Target, a bacterial TIGR03067 domain-containing protein: MQARIDEELRKFQGTWVQIRCEADGVENPPDEFGDQPLTTFSGNTYVVTLPDGRVVLEGHFTIDPSREPSAVDWTDTCGTDRNRTFPAIYAFNGDQLMFVAADEGRERPKVFRSGRGETLRVHRRISPADAAR

Starting nanobody: QVQLVESGGGLVQAGDSLRLSCAASGRTSGIFRMGWFRQAPGKERERVASIFLNTDVIDYADSVKGRFTISRDNAKRTLYLQMNTLKPEDTAVYYCAAELRNYYTYWGQGTQVTVSS

This is the structural model for those sequences.
Amino acid sequence: MQARIDEELRKFQGTWVQIRCEADGVENPPDEFGDQPLTTFSGNTYVVTLPDGRVVLEGHFTIDPSREPSAVDWTDTCGTDRNRTFPAIYAFNGDQLMFVAADEGRERPKVFRSGRGETLRVHRRISPADAAR
Amino acid sequence: QVQLVESGGGLVQAGDSLRLSCAASGRTSGIFRMGWFRQAPGKERERVASIFLNTDVIDYADSVKGRFTISRDNAKRTLYLQMNTLKPEDTAVYYCAAELRNYYTYWGQGTQVTVSS
Repeated sequence: MQARIDEELRKFQGTWVQIRCEADGVENPPDEFGDQPLTTFSGNTYVVTLPDGRVVLEGHFTIDPSREPSAVDWTDTCGTDRNRTFPAIYAFNGDQLMFVAADEGRERPKVFRSGRGETLRVHRRISPADAAR
Repeated sequence: QVQLVESGGGLVQAGDSLRLSCAASGRTSGIFRMGWFRQAPGKERERVASIFLNTDVIDYADSVKGRFTISRDNAKRTLYLQMNTLKPEDTAVYYCAAELRNYYTYWGQGTQVTVSS
């Protein structure tokens, strides 16, 4: 069990950029603010930064790869959602990570689509060379 | 699911100050970033100022740095834009915007600011 969790956690590690989103069933709304924040996973923690390195969100997560779909729980450690946990599911596909998270107080999602009160995000891993540019 | 209501716009003379307010309601717990945008006639909408609600990281457009200040009151879920030393070039419709973590953006209806020389 723990060895499987540790192996799965290694797949998360590194820096990722969001490439697609869907909320309440609405696909790919325009990115109006323009600054594409990056998500970095280190161990069981996540940090969201602007391209210039300033931190805009941080938290921790736990996974259960034995569930179908695999489960993840997101917990922010700062801001207005501080200490709230959002139940989610995740899947890897090559250099992409997809997850669907439910709003606080809702059941864990069961499928990789966003219904009412759910948010889907797809991230692509950034290579070390691209992150240095 | 997020409603934004702006107020505080008007007609003023160059050098004057105005304070814009934006009241947020609805699904506000998921908001990641809020900001002010403006659109002058014949121009594209541009970001004026923004603030990340989790860390209070703030950015301004170069054209307004030192003259405009973005702030918020978390208890009232209100965003402000203090606009000092207004110029005719600041004439525009000003929009409040709220961005969720999935980059979905909600917009207010806008408030007109007109700065006469």

The site combines an acidic loop around target Phe33, a hydrophobic patch at Leu50, Val56 and Leu57, and a surface bearing Asp24, Asp76, Asp81 and Asp103. The nanobody meets it with all three CDRs and some framework. Numbering is sequential along each chain, and substitutions always belong to the binder. All structures and outcomes here are computed, not measured. Each trial is compared with the parent sequence, the best design so far.

## Trial 1

Q: What does Asn54Ala do in CDR2?

A: It is expected to enhance affinity. Alanine still rests against target Leu57 and Cys78, giving up only Gly79, so the amide seems dispensable. Binder Asn102 also gains a hydrogen bond to the target backbone. Ala54 is carried forward.

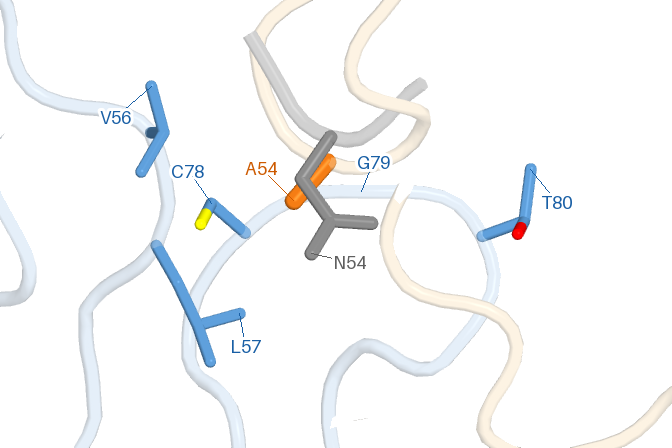
Asn54Ala near target Leu57, Cys78 and Gly79, with the old side chain gray, the new one orange and target residues blue. These views use one predicted model apiece and draw its polar contacts as dashes; only those that persist from model to model count as bonds in the text.

## Trial 2

Q: How does Ser50Asp/Glu99Leu fare, spanning CDR2 and CDR3?

A: It is a predicted loss. Both positions still touch target Phe33, and leucine removes a repulsion with target Asp31, but binder Arg101 loses its hydrogen bond to target Tyr46. Aspartate may suit this acidic loop poorly, though neither substitution is isolated.

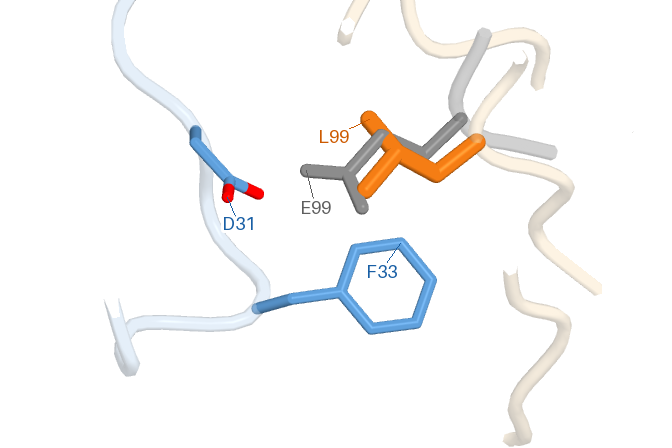
Glu99Leu beside target Asp31 and Phe33.

## Trial 3

Q: What about Gly35Asn/Tyr103Lys, in CDR1 and CDR3?

A: The pair is predicted to be severely damaging. In the parent, Gly35 grazes target Phe33, and Tyr103 lies against target Gln18 and Pro37. The variant has no reliably modelled placement, so contacts cannot tell us why.

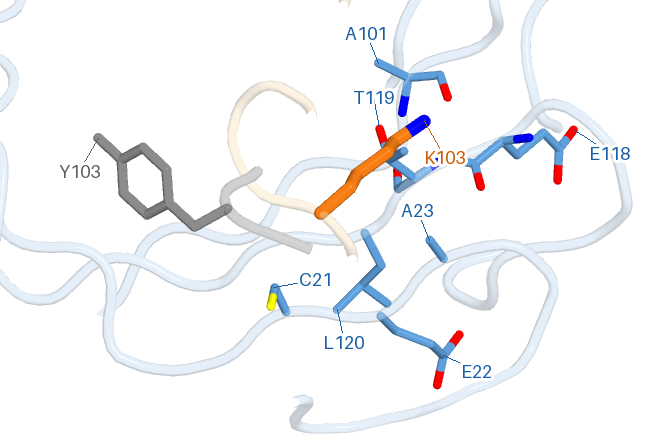
Tyr103Lys, overlaid on the parent's pose, near target Cys21, Glu22 and Thr119.

## Trial 4

Q: What follows from Gly30Ala/Gly35Ser in CDR1?

A: This is expected to reduce affinity. The Gly30 backbone bond to target Asp81 disappears, and neither new residue holds a lasting contact. The nanobody shifts, separating its Phe32 from target Leu57 and its Arg33 from target Phe33. Either substitution could be responsible.

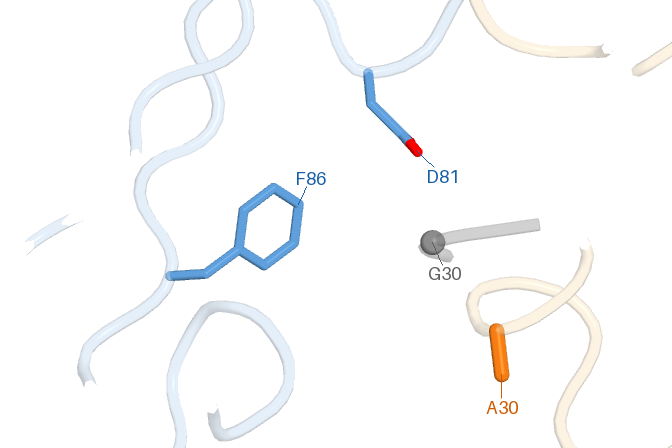
Gly30Ala near target Asp81 and Phe86.

## Trial 5

Q: What happens with Arg101Gln in CDR3?

A: A loss is predicted. Arginine forms a salt bridge with target Asp76, bonds to Tyr46 and leans on Phe86. Neutral glutamine escapes repulsion from target Arg121 and makes backbone hydrogen bonds, but these apparently cannot replace arginine's reach and charge.

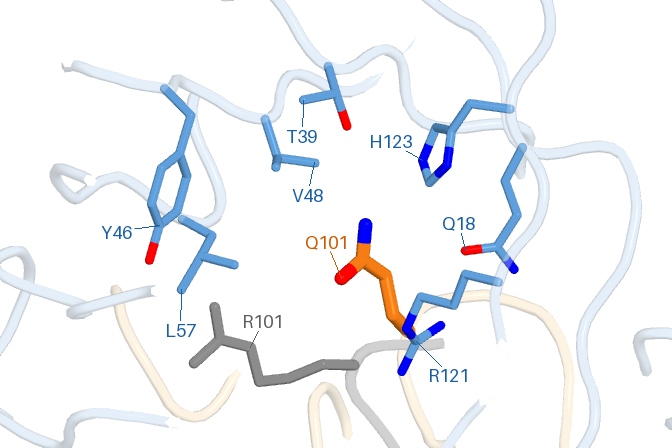
Arg101Gln among target Gln18, Tyr46 and Arg121.

## Trial 6

Q: How do two leucines, Phe32Leu/Ser50Leu, compare in CDR1 and CDR2?

A: They are predicted to be damaging. Binder Phe32 spans target Val56 and Leu57, whereas the smaller leucine reaches only Leu57. Position 50 still touches target Phe33, but binder Arg47 loses its salt bridge to target Asp35. Either loss may contribute.

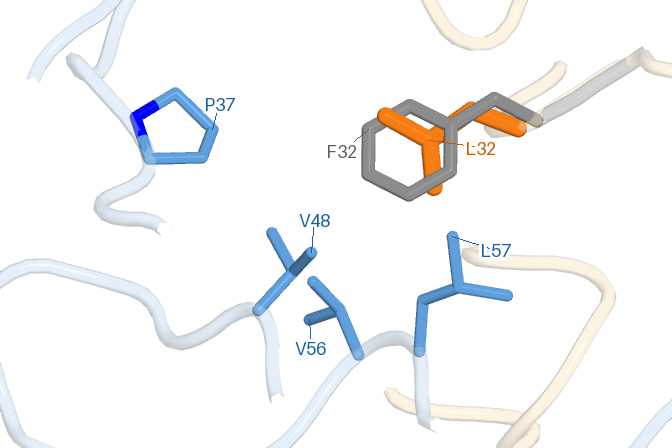
Phe32Leu beside target Val56 and Leu57.

## Trial 7

Q: And two arginines, Ser50Arg/Tyr104Arg, in CDR2 and CDR3?

A: They give a predicted gain. Arg50 keeps the contact with target Phe33 and adds a salt bridge to Asp35, despite nearby target Arg54. Position 104 trades packing on target Glu22, Ala23 and Val26 for salt bridges with Asp24 and Asp103. Both plausibly complement the acidic surface, and they join the parent sequence together.

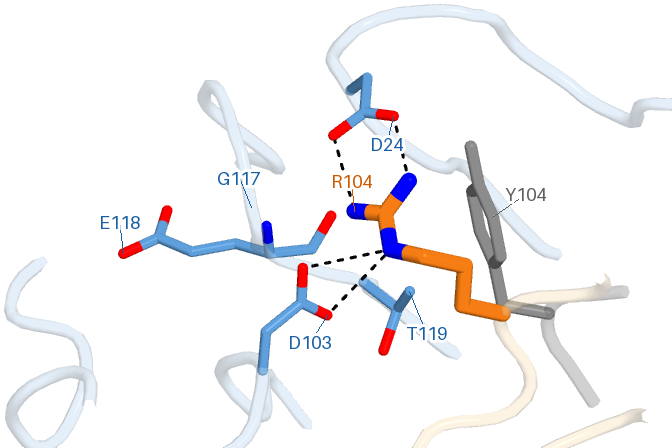
Tyr104Arg near target Asp24 and Asp103, with the old binder overlaid on the new pose.

## Trial 8

Q: What comes of Phe32Ile/Val57Phe, in CDR1 and CDR2?

A: A large loss is predicted. Isoleucine retains target Val56 but lets go of Pro37 and Leu57. Phenylalanine at 57 keeps target Arg54 but loses Val56, and binder Thr55 loses its backbone partner, target Val55. Shape seems to matter on this patch, beyond hydrophobicity alone.

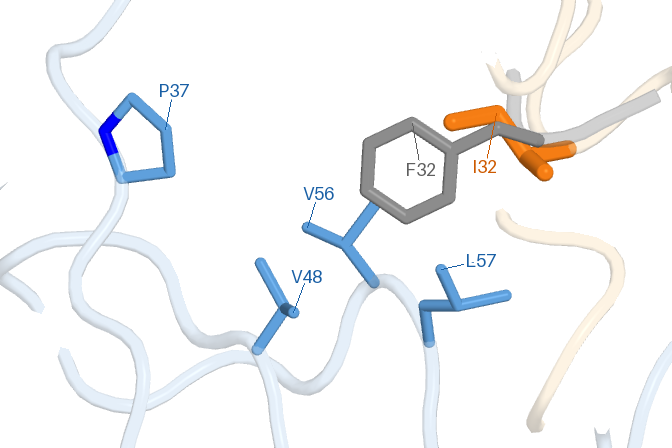
Phe32Ile near target Pro37, Val56 and Leu57.

## Trial 9

Q: What is the effect of Gly35Arg/Phe52Arg, in CDR1 and CDR2?

A: Expected affinity is about unchanged, but the nanobody docks differently. Position 52 leaves target Leu50 and Val56 for salt bridges with Asp24 and Asp103, while Arg35 pairs with target Asp81. This says little about arginine in the original pose, and the parent stays.

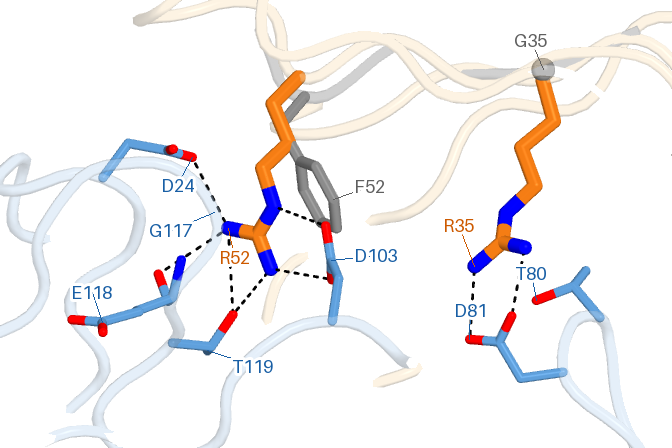
Phe52Arg and Gly35Arg near target Asp24, Asp81 and Asp103, with the old binder overlaid on the new pose.

## Trial 10

Q: What does Val57His do in CDR2?

A: It is expected to reduce affinity sharply. Histidine hydrogen-bonds to target Arg54 but abandons valine's contact with Val56. The bond from binder Thr55 to target Val55 goes too, as do two salt bridges to target Asp35. As with phenylalanine, a ring here seems to unseat CDR2.

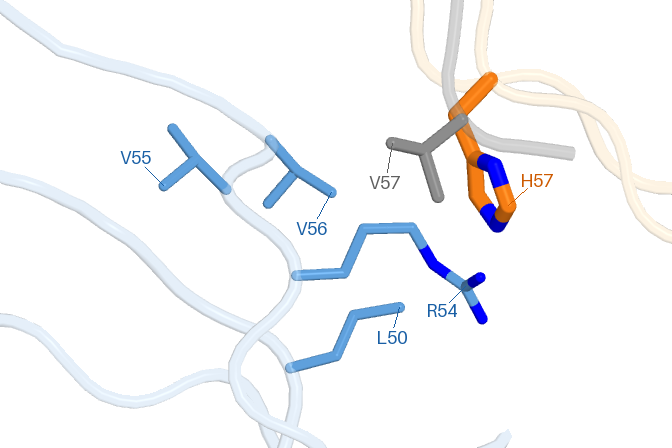
Val57His beside target Arg54, Val55 and Val56.

## Trial 11

Q: How does Phe52Tyr/Arg101Leu fare, in CDR2 and CDR3?

A: It is predicted to be damaging. Tyrosine preserves packing on target Leu50 and Val56. Leucine keeps target Leu57 and Phe86 but cannot bond to Tyr46 or Asp76, which makes it the likelier cause, given trial 5.

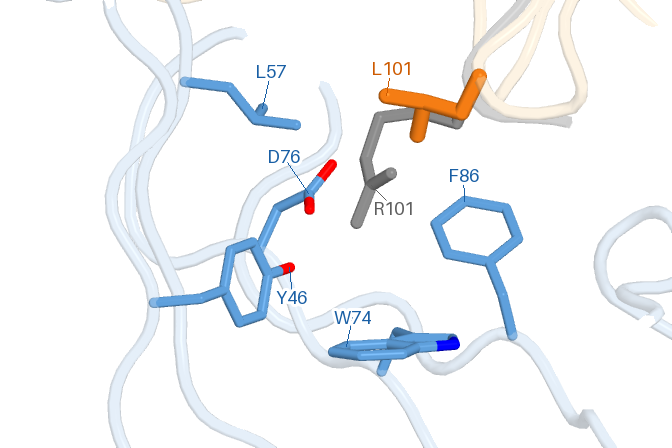
Arg101Leu among target Tyr46, Leu57, Asp76 and Phe86.

## Trial 12

Q: What about Gly30Ser in CDR1?

A: It is predicted to be tolerated, without gain. Glycine's backbone bond to target Asp81 gives way to a glancing contact, and a few CDR3 contacts lapse at no evident cost. The parent keeps glycine.

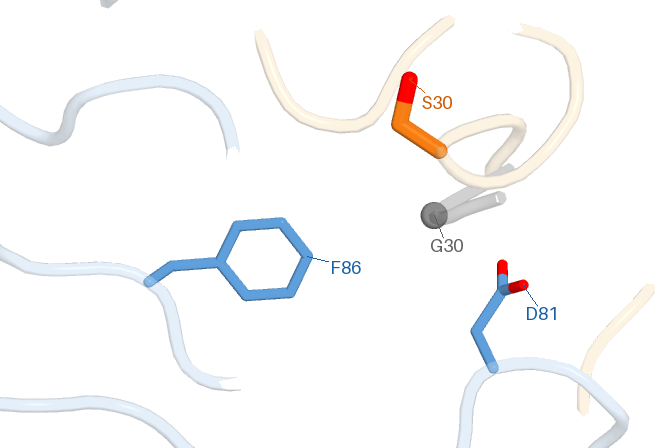
Gly30Ser near target Asp81 and Phe86.

## Trial 13

Q: What happens with Gly30Ser/Tyr103Ser, in CDR1 and CDR3?

A: The pair is predicted to be advantageous. Position 103 exchanges its contacts with target Arg121 for a hydrogen bond to Asp24. Ser30 now bonds to target Asp81 and touches Phe86, and binder Asn102 settles against target Ala101. Since Gly30Ser alone is neutral, Tyr103Ser probably drives the gain, perhaps with help from Ser30. Both are carried forward.

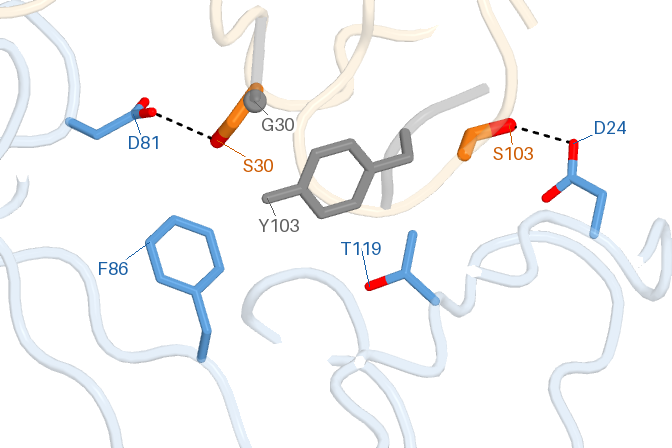
Tyr103Ser and Gly30Ser near target Asp24, Asp81 and Phe86, with the old binder overlaid on the new pose.

## Trial 14

Q: What follows from Ser30Asp in CDR1?

A: It is expected to reduce affinity. Aspartate gains a salt bridge to target Arg84, but gives up Asp81 and Phe86 and lies near target Asp103. The lost contacts and repulsion probably outweigh the new pairing.

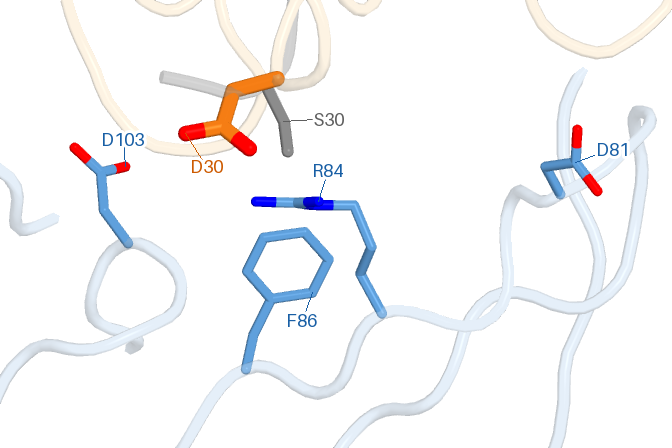
Ser30Asp among target Asp81, Arg84, Phe86 and Asp103.

## Trial 15

Q: What does Phe52Tyr do alone in CDR2?

A: Little change in affinity is predicted. The ring still covers target Leu50 and Val56, while binder Arg33 swaps target Asp35 for Asp31 and binder Arg47 loses its Asp35 bridge. This neutral result further implicates Arg101Leu in trial 11. The parent keeps phenylalanine.

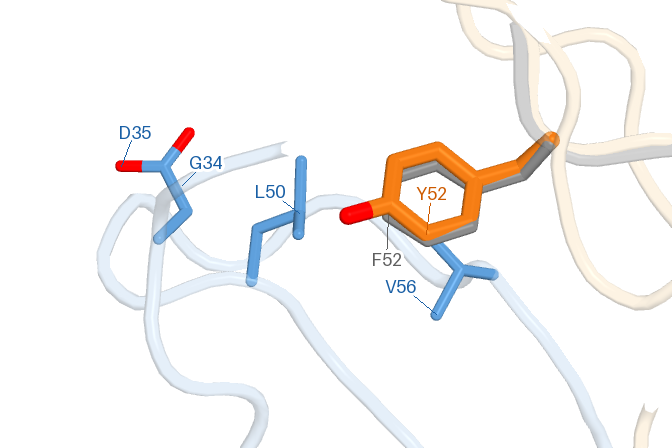
Phe52Tyr near target Asp35, Leu50 and Val56.

## Trial 16

Q: How does Asp59Gln/Arg101Gln compare, in CDR2 and CDR3?

A: It is a predicted loss. Position 59 trades a salt bridge with target Arg54 for a hydrogen bond to Asp35 and contact with Leu50. Gln101 keeps target Phe86 but forfeits Tyr46 and Asp76. Since Arg101Gln also fares worse alone, Asp59Gln's own effect remains unclear.

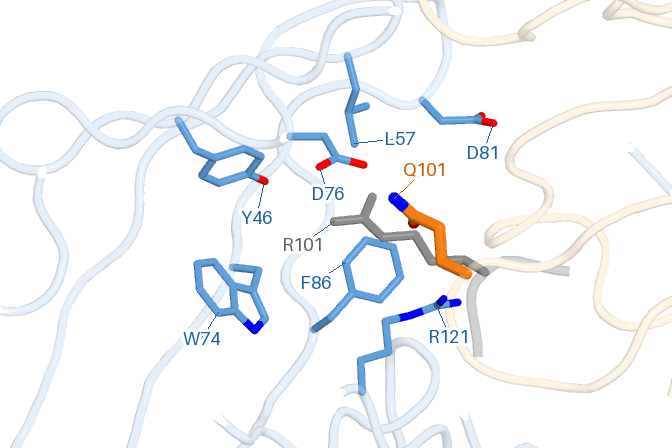
Arg101Gln among target Tyr46, Asp76, Phe86 and Arg121.

## What the target wants

The best design comes from trial 13 and carries Gly30Ser/Ser50Arg/Asn54Ala/Tyr103Ser/Tyr104Arg. It is expected to bind far better than the starting nanobody, with a confidently modelled interface.

Final sequence: QVQLVESGGGLVQAGDSLRLSCAASGRTSSIFRMGWFRQAPGKERERVARIFLATDVIDYADSVKGRFTISRDNAKRTLYLQMNTLKPEDTAVYYCAAELRNSRTYWGQGTQVTVSS

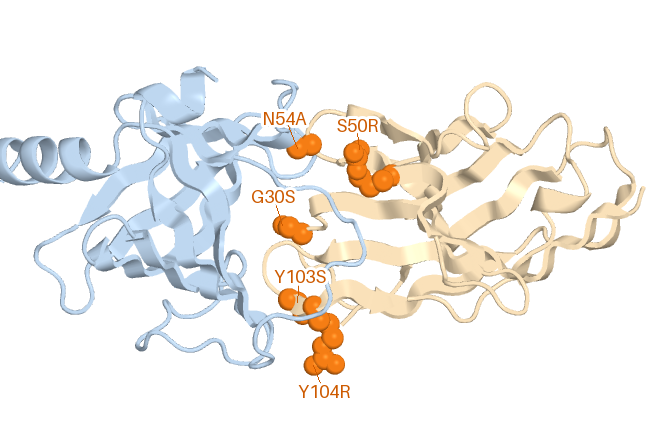
The final complex, with the target pale blue, the binder pale orange and side chains that differ from the start as orange spheres.

The predictions favor positive charge facing the target's acidic residues: binder Arg101 at target Asp76 and Tyr46, Arg50 alongside Arg33 and Arg47 at target Asp35, and Arg104 at target Asp24. Binder Phe37, Arg45 and Trp107, never varied, hold target Glu32 and Phe33.

Over the target's hydrophobic patch, they favor binder Phe32, an aromatic ring at 52, compact Val57 and small Ala54. Serines at binder 30 and 103 together supply hydrogen bonds to target Asp81 and Asp24.

They disfavor neutral replacements for binder Arg101, rings at 57 and aspartate at 30. Aliphatic residues at 32, aspartate or leucine at 50, and asparagine or serine at 35 also look unpromising, although each is tested only within a pair.